# Minibinder variants against a bdelloid lipocalin-family protein

The target was a lipocalin/cytosolic fatty-acid binding domain-containing protein from Bdelloidea.

Target sequence: MSSQVTNVVGTWKIVDYSQHPECFGCQIEIKHEKEDENMYRLRACVINGLNCTLQHNSTTNQWQMCSFRTTEMGGSPEDMKKEDVISNLMRDIQKMEVQGEQQLIIQTNNGEQARLDRLQ

Starting minibinder, 83 residues: GPLRVRLYIKNPGGGVKIDEDEIFEFVEAYVKRNYGRKIPDEEADEVVKTIRKRLKKQGKEPTLENVLELLDEVVAEILKENQ

A model of the two together, with the target as the first chain:
Amino acid sequence: MSSQVTNVVGTWKIVDYSQHPECFGCQIEIKHEKEDENMYRLRACVINGLNCTLQHNSTTNQWQMCSFRTTEMGGSPEDMKKEDVISNLMRDIQKMEVQGEQQLIIQTNNGEQARLDRLQ
Amino acid sequence: GPLRVRLYIKNPGGGVKIDEDEIFEFVEAYVKRNYGRKIPDEEADEVVKTIRKRLKKQGKEPTLENVLELLDEVVAEILKENQ
Repeated sequence: MSSQVTNVVGTWKIVDYSQHPECFGCQIEIKHEKEDENMYRLRACVINGLNCTLQHNSTTNQWQMCSFRTTEMGGSPEDMKKEDVISNLMRDIQKMEVQGEQQLIIQTNNGEQARLDRLQ
Repeated sequence: GPLRVRLYIKNPGGGVKIDEDEIFEFVEAYVKRNYGRKIPDEEADEVVKTIRKRLKKQGKEPTLENVLELLDEVVAEILKENQ
């Protein structure tokens, strides 16, 4: 029996998020929280460290944000726009699915979809 | 100036604990903003360890707020020791 759909842990690079092409190439790292098998830490950095704690409901396969944390350093307008896109994505995750072990699909509550390639 | 952090919490019920990697990120951001340079990894690690040790001694969890309360003084102490 294979459970390939649920292995979201890893380092991922955005390769398609067509409404927001400025974020292509940005990386998101996903880890388990050490003491809770349903809790995950997402981490990214454009200017600031962006850290998001998510809870996964394995019964419904729904994801829900518990906490989002970032510093408020400024950068170029271009980098700030990139960071806003990534921040909004991380805060709005509804579902995540791994396809063929090498692609991650993130679906957002507002109906958008991002596709990422595994870098590990 | 002090480091500002945006915090969005959807499910209240206790402070989210942050790990050593996240504390390390805050140390780096603080030093970059207030000193204009990248802190050497060894010094940043020392700051992280010192913060965690003090919180444990105080009986406090490493929540973002508890970490931020110590950040200014611990960074200043570590950088002063290495001058």

The site centred on the target's strand from Gln64 to Thr71, with which the binder's first strand paired. Beside it, the target's Lys31, Arg41, Arg43 and Arg69 formed a basic patch facing binder Asp19, Asp21, Glu22 and Glu25. Target loops carrying Ile47, Asn48 and Met73 bordered the site.

Every structure and outcome here reflects a prediction of the interface, and none was measured. Each trial was compared with the parent sequence, meaning the best design up to that point.

## Trial 1: Arg6His and Lys10Met

Arg6His with Lys10Met scored below the parent sequence, and the complex could not be modelled reliably. Binder Arg6 had formed a salt bridge with target Glu72, which a shorter, mostly neutral histidine would struggle to keep. Lys10 had rested against target Met65, so either edit could have contributed.

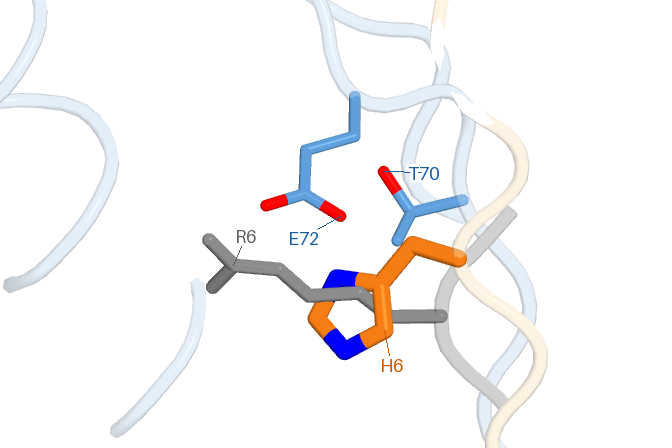
Arg6His near target Thr70 and Glu72, with the old side chain gray, the new one orange and target residues blue. Throughout, dashed lines are the polar contacts of just the one model drawn; only those that persist from model to model count as bonds in the text.

## Trial 2: Val5His and Asn11Thr

Val5His and Asn11Thr ranked far lower, leaving the binder's placement uncertain. Val5 had only grazed target Thr70 and Thr71, and Asn11 had done the same at target Gln64 to Cys66. Such light contacts did not explain the drop.

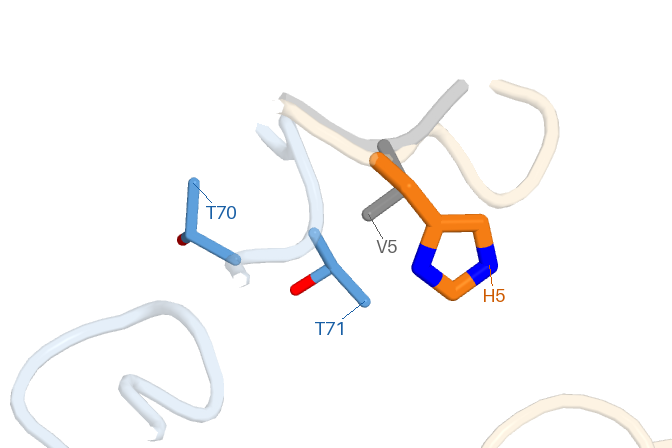
Val5His beside target Thr70 and Thr71.

## Trial 3: Asp19Gly and Asp21Asn

The Asp19Gly and Asp21Asn variant was predicted to bind far more weakly, with no dependable binding geometry. Asp19 had formed salt bridges with target Arg41 and Arg43, and Asp21 with target Lys31. Removing both charges probably cost attraction to the basic patch.

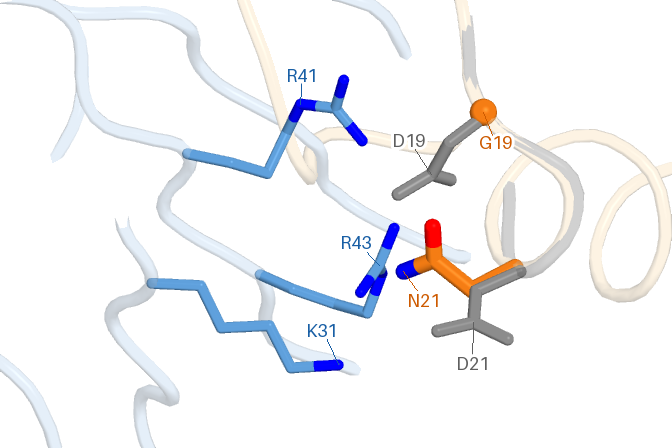
Asp19Gly and Asp21Asn overlaid on the parent's pose, with target Lys31, Arg41 and Arg43.

## Trial 4: Lys10Trp and Glu22Ser

Lys10Trp plus Glu22Ser scored far below the parent sequence and gave no clear docking. From the first helix, Glu22 had bridged target Arg41 and Arg69, and serine lacks both its reach and its charge. A bulky tryptophan in the loop beside target Met65 may also have interfered.

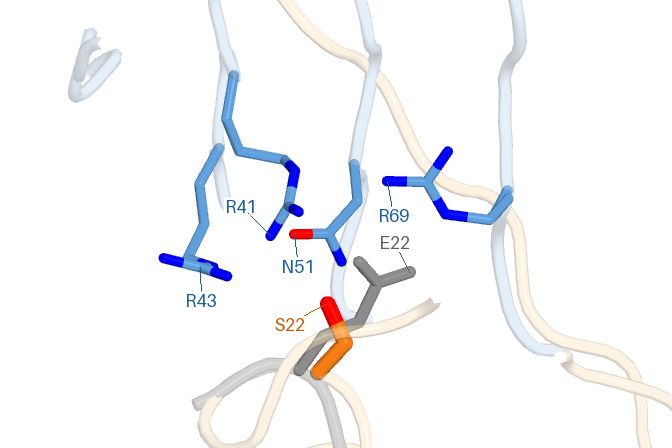
Glu22Ser overlaid on the parent's pose, with target Arg41, Arg43, Asn51 and Arg69.

## Trial 5: Arg6Tyr and Phe26Ser

Together, Arg6Tyr and Phe26Ser were predicted to be very harmful, and the interface became uncertain. Tyrosine could not replace the charge that Arg6 had offered target Glu72. Serine removed a ring that had lain against target Thr71, plausibly loosening the first helix's hold.

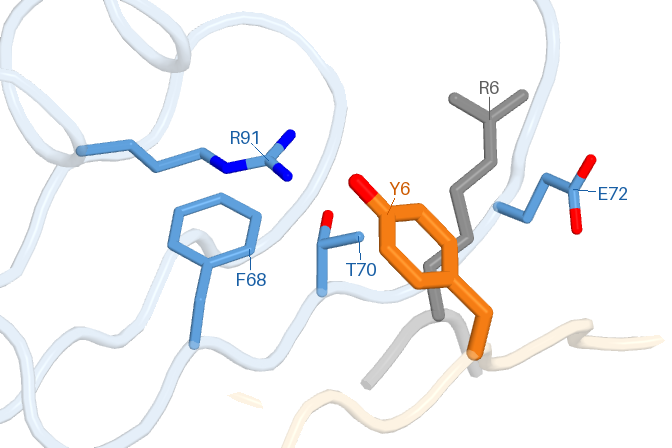
Arg6Tyr among target Phe68, Thr70, Glu72 and Arg91.

## Trial 6: Glu25Ile

Glu25Ile alone ranked far lower and yielded no trustworthy complex. This helix glutamate had made a salt bridge with target Arg43 and a hydrogen bond to target Asn51. Isoleucine can make neither, suggesting that this surface needed a polar, probably acidic, partner.

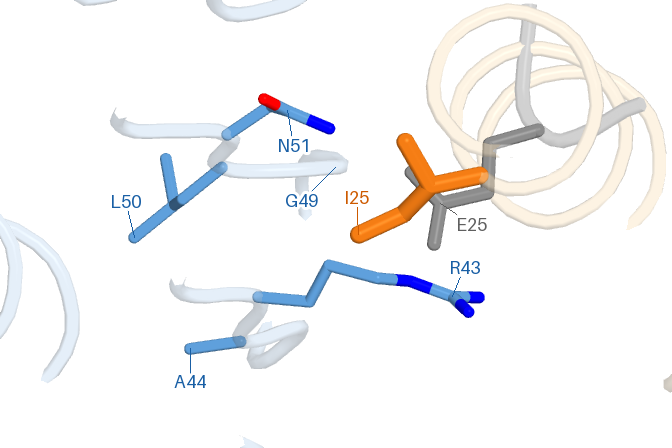
Glu25Ile facing target Arg43, Gly49 and Asn51.

## Trial 7: Tyr8Glu and Ala29Tyr

Tyr8Glu with Ala29Tyr scored about level with the parent sequence and was not kept. Glu8 preserved the backbone hydrogen bond to target Phe68, but traded ring packing for a salt bridge with target Arg91 and contact with Met65. Tyr29 retained alanine's contacts with target Thr71 and Met73, reached Asn48, and hydrogen-bonded to the backbone of Ile47 and Gly49. These additions brought no net gain.

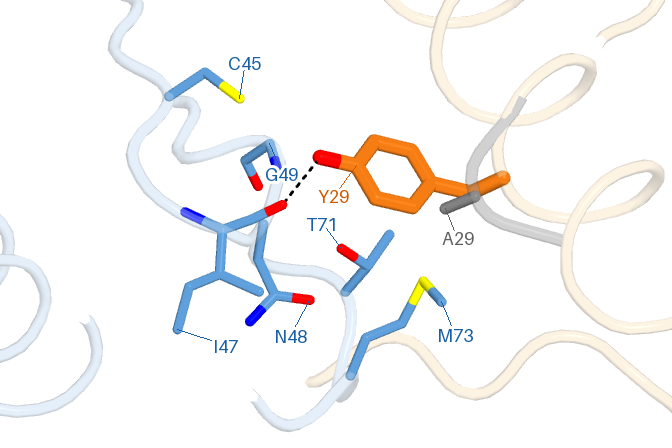
Ala29Tyr near target Ile47, Asn48, Gly49, Thr71 and Met73.

## Trial 8: Arg4Lys and Arg6Glu

Arg4Lys and Arg6Glu were predicted to weaken binding greatly, and no reliable arrangement emerged. Both strand arginines had touched target Glu72. Lysine conserved the charge at position 4, but Glu6 put an acid opposite an acid, making repulsion a plausible cause.

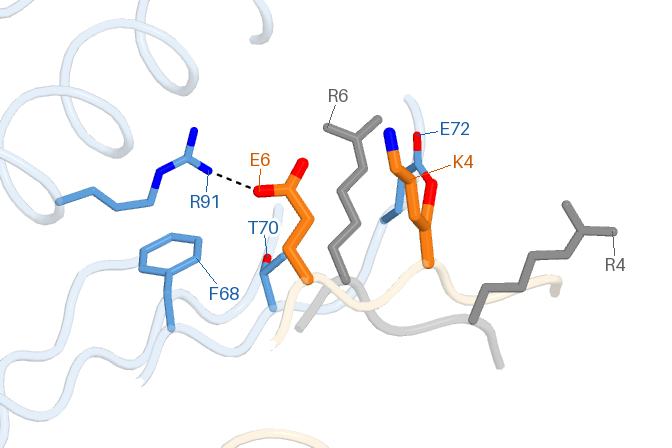
Arg4Lys and Arg6Glu with target Phe68, Thr70, Glu72 and Arg91.

## Trial 9: Ile9Ser and Ala29Phe

Ile9Ser with Ala29Phe ranked higher and became the parent sequence. Where alanine had met only target Thr71 and Met73, Phe29 also covered Ile47, Asn48 and Gly49, a surface apparently suited to a flat ring. Ser9 turned a faint contact with target Cys66 into a hydrogen bond to its backbone. The trial did not separate the two contributions.

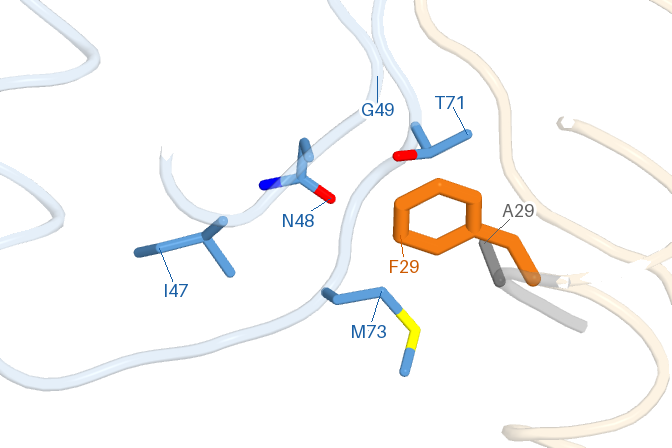
Ala29Phe near target Ile47, Asn48, Gly49, Thr71 and Met73.

## Trial 10: Leu7Arg and Asp21Pro

Leu7Arg and Asp21Pro scored far below the parent sequence, without a credible bound structure. Leu7 had leaned on target Arg69, which another arginine might repel. Proline removed the acid paired with target Lys31 and may have altered the start of the first helix.

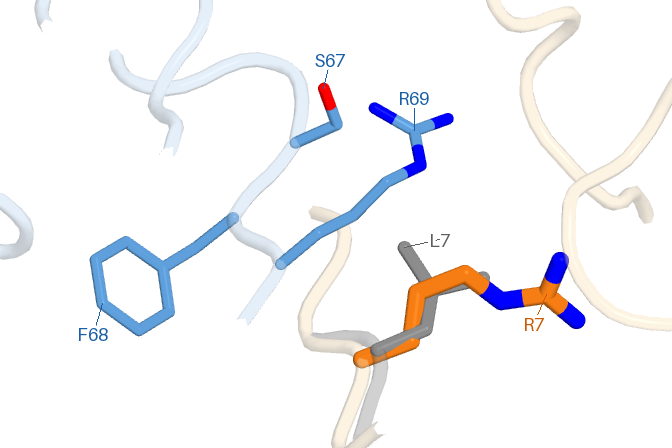
Leu7Arg beside target Ser67, Phe68 and Arg69.

## Trial 11: Arg6Gly and Tyr8Arg

Arg6Gly plus Tyr8Arg was predicted to be very harmful, and the binder could not be placed with confidence. Glycine removed the charge paired with target Glu72 and tends to destabilize strands. Arg8 would bring a positive charge near target Arg91, where tyrosine had packed.

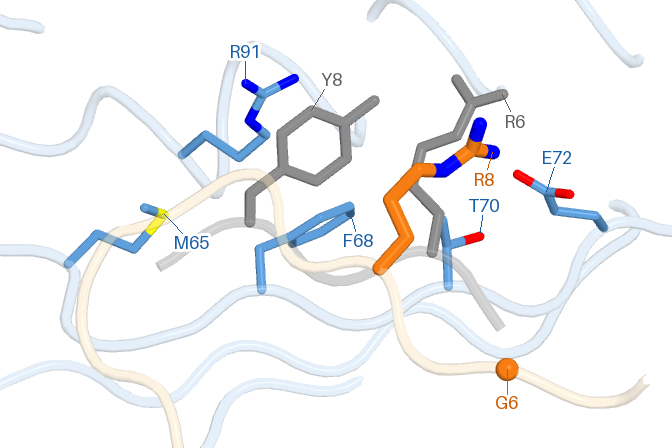
Arg6Gly and Tyr8Arg overlaid on the parent's pose, with target Phe68, Thr70, Glu72 and Arg91.

## Trial 12: Val16Thr and Glu22Tyr

Val16Thr and Glu22Tyr ranked far lower, with the docking unresolved. Threonine added polarity where loop residue Val16 had met target Thr53 and Ser67, while tyrosine removed the acid paired with target Arg69. As in trial 4, the loss of Glu22 was suspect but not isolated.

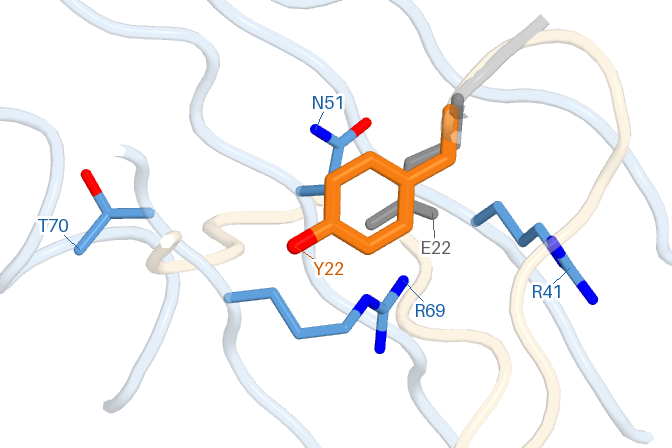
Glu22Tyr overlaid on the parent's pose, with target Arg41, Asn51, Arg69 and Thr70.

## Trial 13: Leu64Val

The Leu64Val variant was predicted to bind far more tightly and was carried forward. From the third helix, leucine had pressed against target Arg69, whereas the shorter valine hardly reached it. Binder Val16 gained packing against that arginine while Ile18 and Glu22 lost theirs. Relief of crowding was one possible reason, though the contacts did not explain the size of the gain.

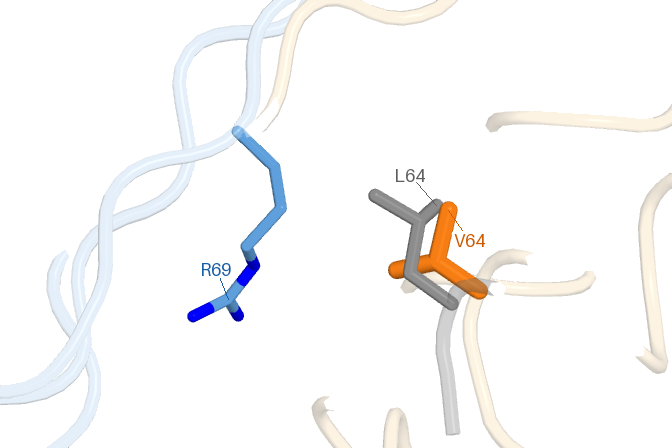
Leu64Val next to target Arg69.

## Trial 14: Ser9Ala

Ser9Ala was predicted to be harmless but offered no gain, so serine stayed. In this parent sequence, Ser9 only brushed target Cys66 and Ser67, as did alanine. The hydroxyl therefore seemed dispensable here.

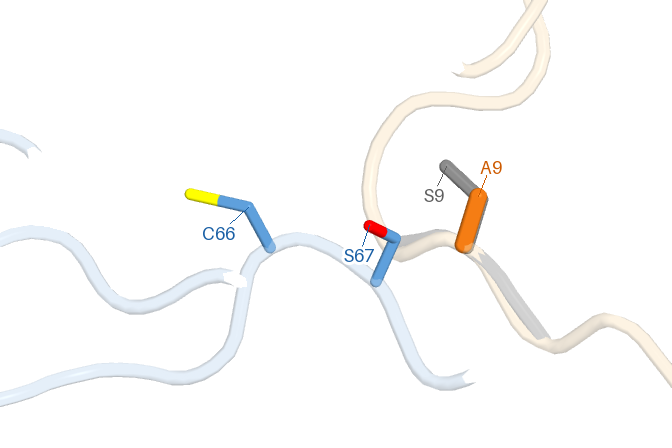
Ser9Ala beside target Cys66 and Ser67.

## Trial 15: Leu7Glu and Asp21Ile

Leu7Glu with Asp21Ile scored far below the parent sequence, despite a new salt bridge from Glu7 to target Arg69. Ile21 settled against target Arg43, and target Lys31 lost its bridges to binder positions 19 and 21. Binder Val16 also lost its packing on target Ser67 and Arg69. These losses may have outweighed the new charge pair.

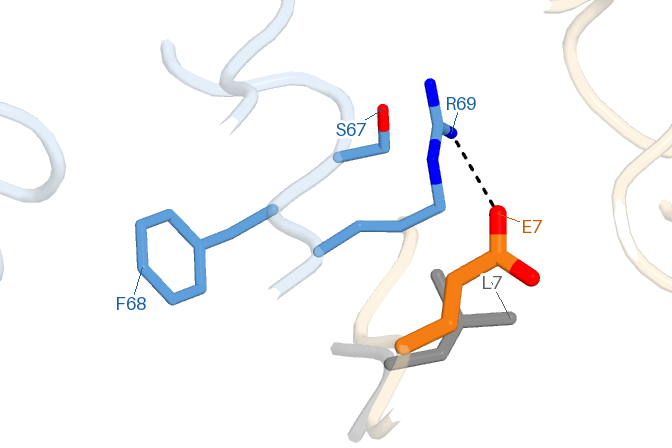
Leu7Glu beside target Ser67, Phe68 and Arg69.

## Trial 16: Leu3Tyr and Ile18Gln

Leu3Tyr and Ile18Gln ranked far lower and left the binding mode in doubt. Leu3 had sat against target Thr71, where a larger ring might fit poorly. Ile18 had only skimmed target Arg41 and Arg69, so its contacts offered little explanation.

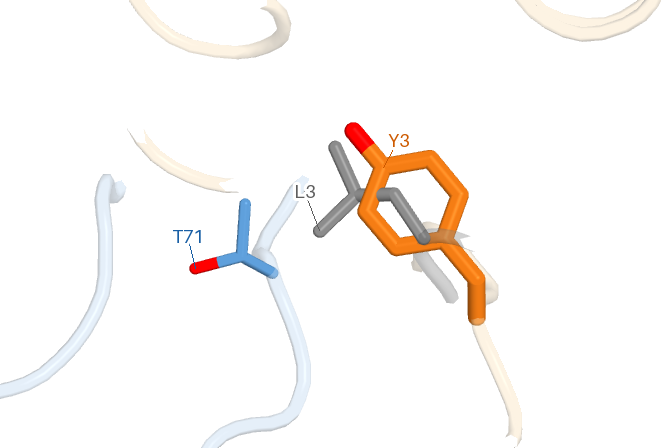
Leu3Tyr overlaid on the parent's pose, with target Thr71.

## Trial 17: Leu7Val and Tyr30Ala

Leu7Val with Tyr30Ala scored above the parent sequence and replaced it. Val7 lay against target Arg69, as leucine had, and neither residue at position 30 made a lasting target contact. The contacts left the gain unexplained, although valine's preference for strands and alanine's for helices may have helped the fold.

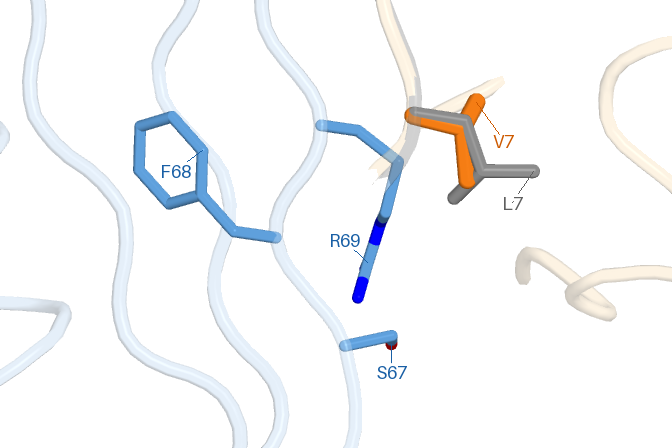
Leu7Val beside target Ser67, Phe68 and Arg69.

## Trial 18: Tyr8Glu

Tyr8Glu alone ranked about the same and was not adopted. Glutamate kept the backbone hydrogen bond and packing with target Phe68, and exchanged packing on target Arg91 for a salt bridge. The two ways of engaging that arginine appeared comparable.

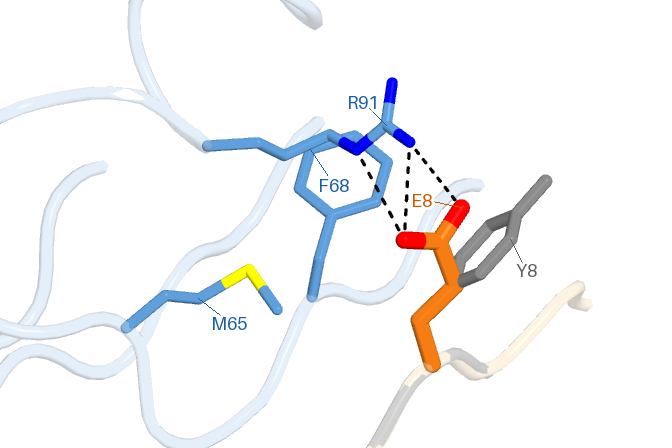
Tyr8Glu among target Met65, Phe68 and Arg91.

## Trial 19: Asn11Glu and Phe29Arg

With Asn11Glu and Phe29Arg, the design was predicted to bind more weakly. Arg29 hydrogen-bonded to the backbone of target Ile47 but lost the ring's packing on Ile47 and Gly49, perhaps a poor exchange. Glu11 made only a glancing contact with target Cys66, where asparagine had made no steady one. Binder Asp19 also lost its bridge to target Lys31.

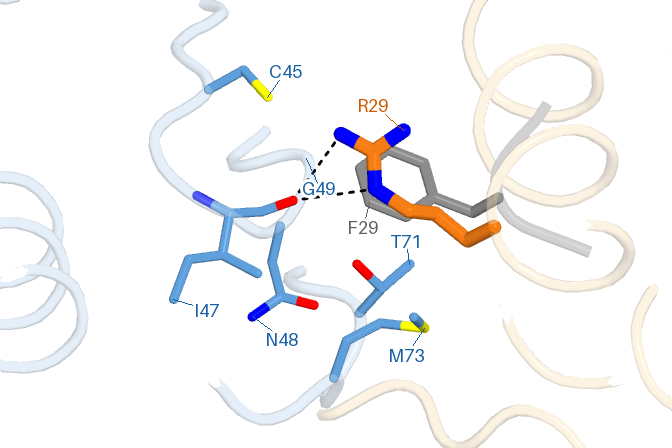
Phe29Arg near target Ile47, Asn48, Gly49, Thr71 and Met73.

## The final design

The best design came from trial 17 and carried Leu7Val, Ile9Ser, Ala29Phe, Tyr30Ala and Leu64Val. It ranked far higher than the start, with a confidently predicted interface.

Final sequence: GPLRVRVYSKNPGGGVKIDEDEIFEFVEFAVKRNYGRKIPDEEADEVVKTIRKRLKKQGKEPTVENVLELLDEVVAEILKENQ

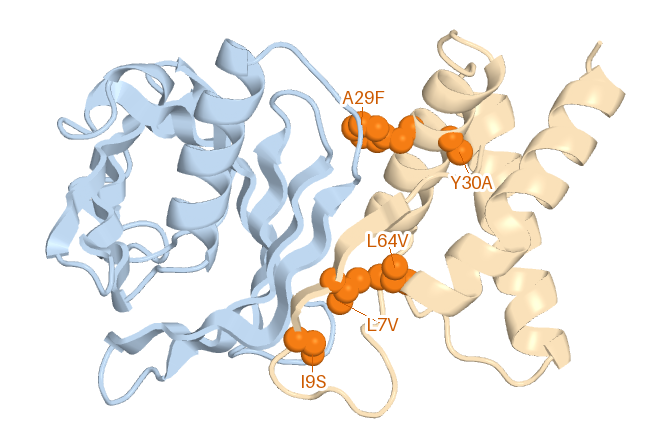
The final complex, with the target pale blue, the binder pale orange and side chains that differ from the start as orange spheres.

## What this target wants from a binder

The predictions favored backbone pairing of binder positions 4, 6, 8 and 10 with target Glu72, Thr70, Phe68 and Cys66. Arginine suited position 6, opposite target Glu72, while position 8 accepted tyrosine or glutamate beside target Arg91.

They also favored acids at binder positions 19, 21, 22 and 25, facing the basic patch. The evidence was clearest for Glu25, the only one edited alone. The highest-ranked design placed phenylalanine at 29, between the target's loops, and compact valines at 7 and 64, near target Arg69. Of these, only Val64 was shown to be favorable by itself.

Changes to avoid, by these predictions, included removing those acids, replacing Arg6 and putting a charge at position 7, although most were tested only in pairs. An added salt bridge or hydrogen bond was no assurance of a higher rank, particularly when existing contacts were lost.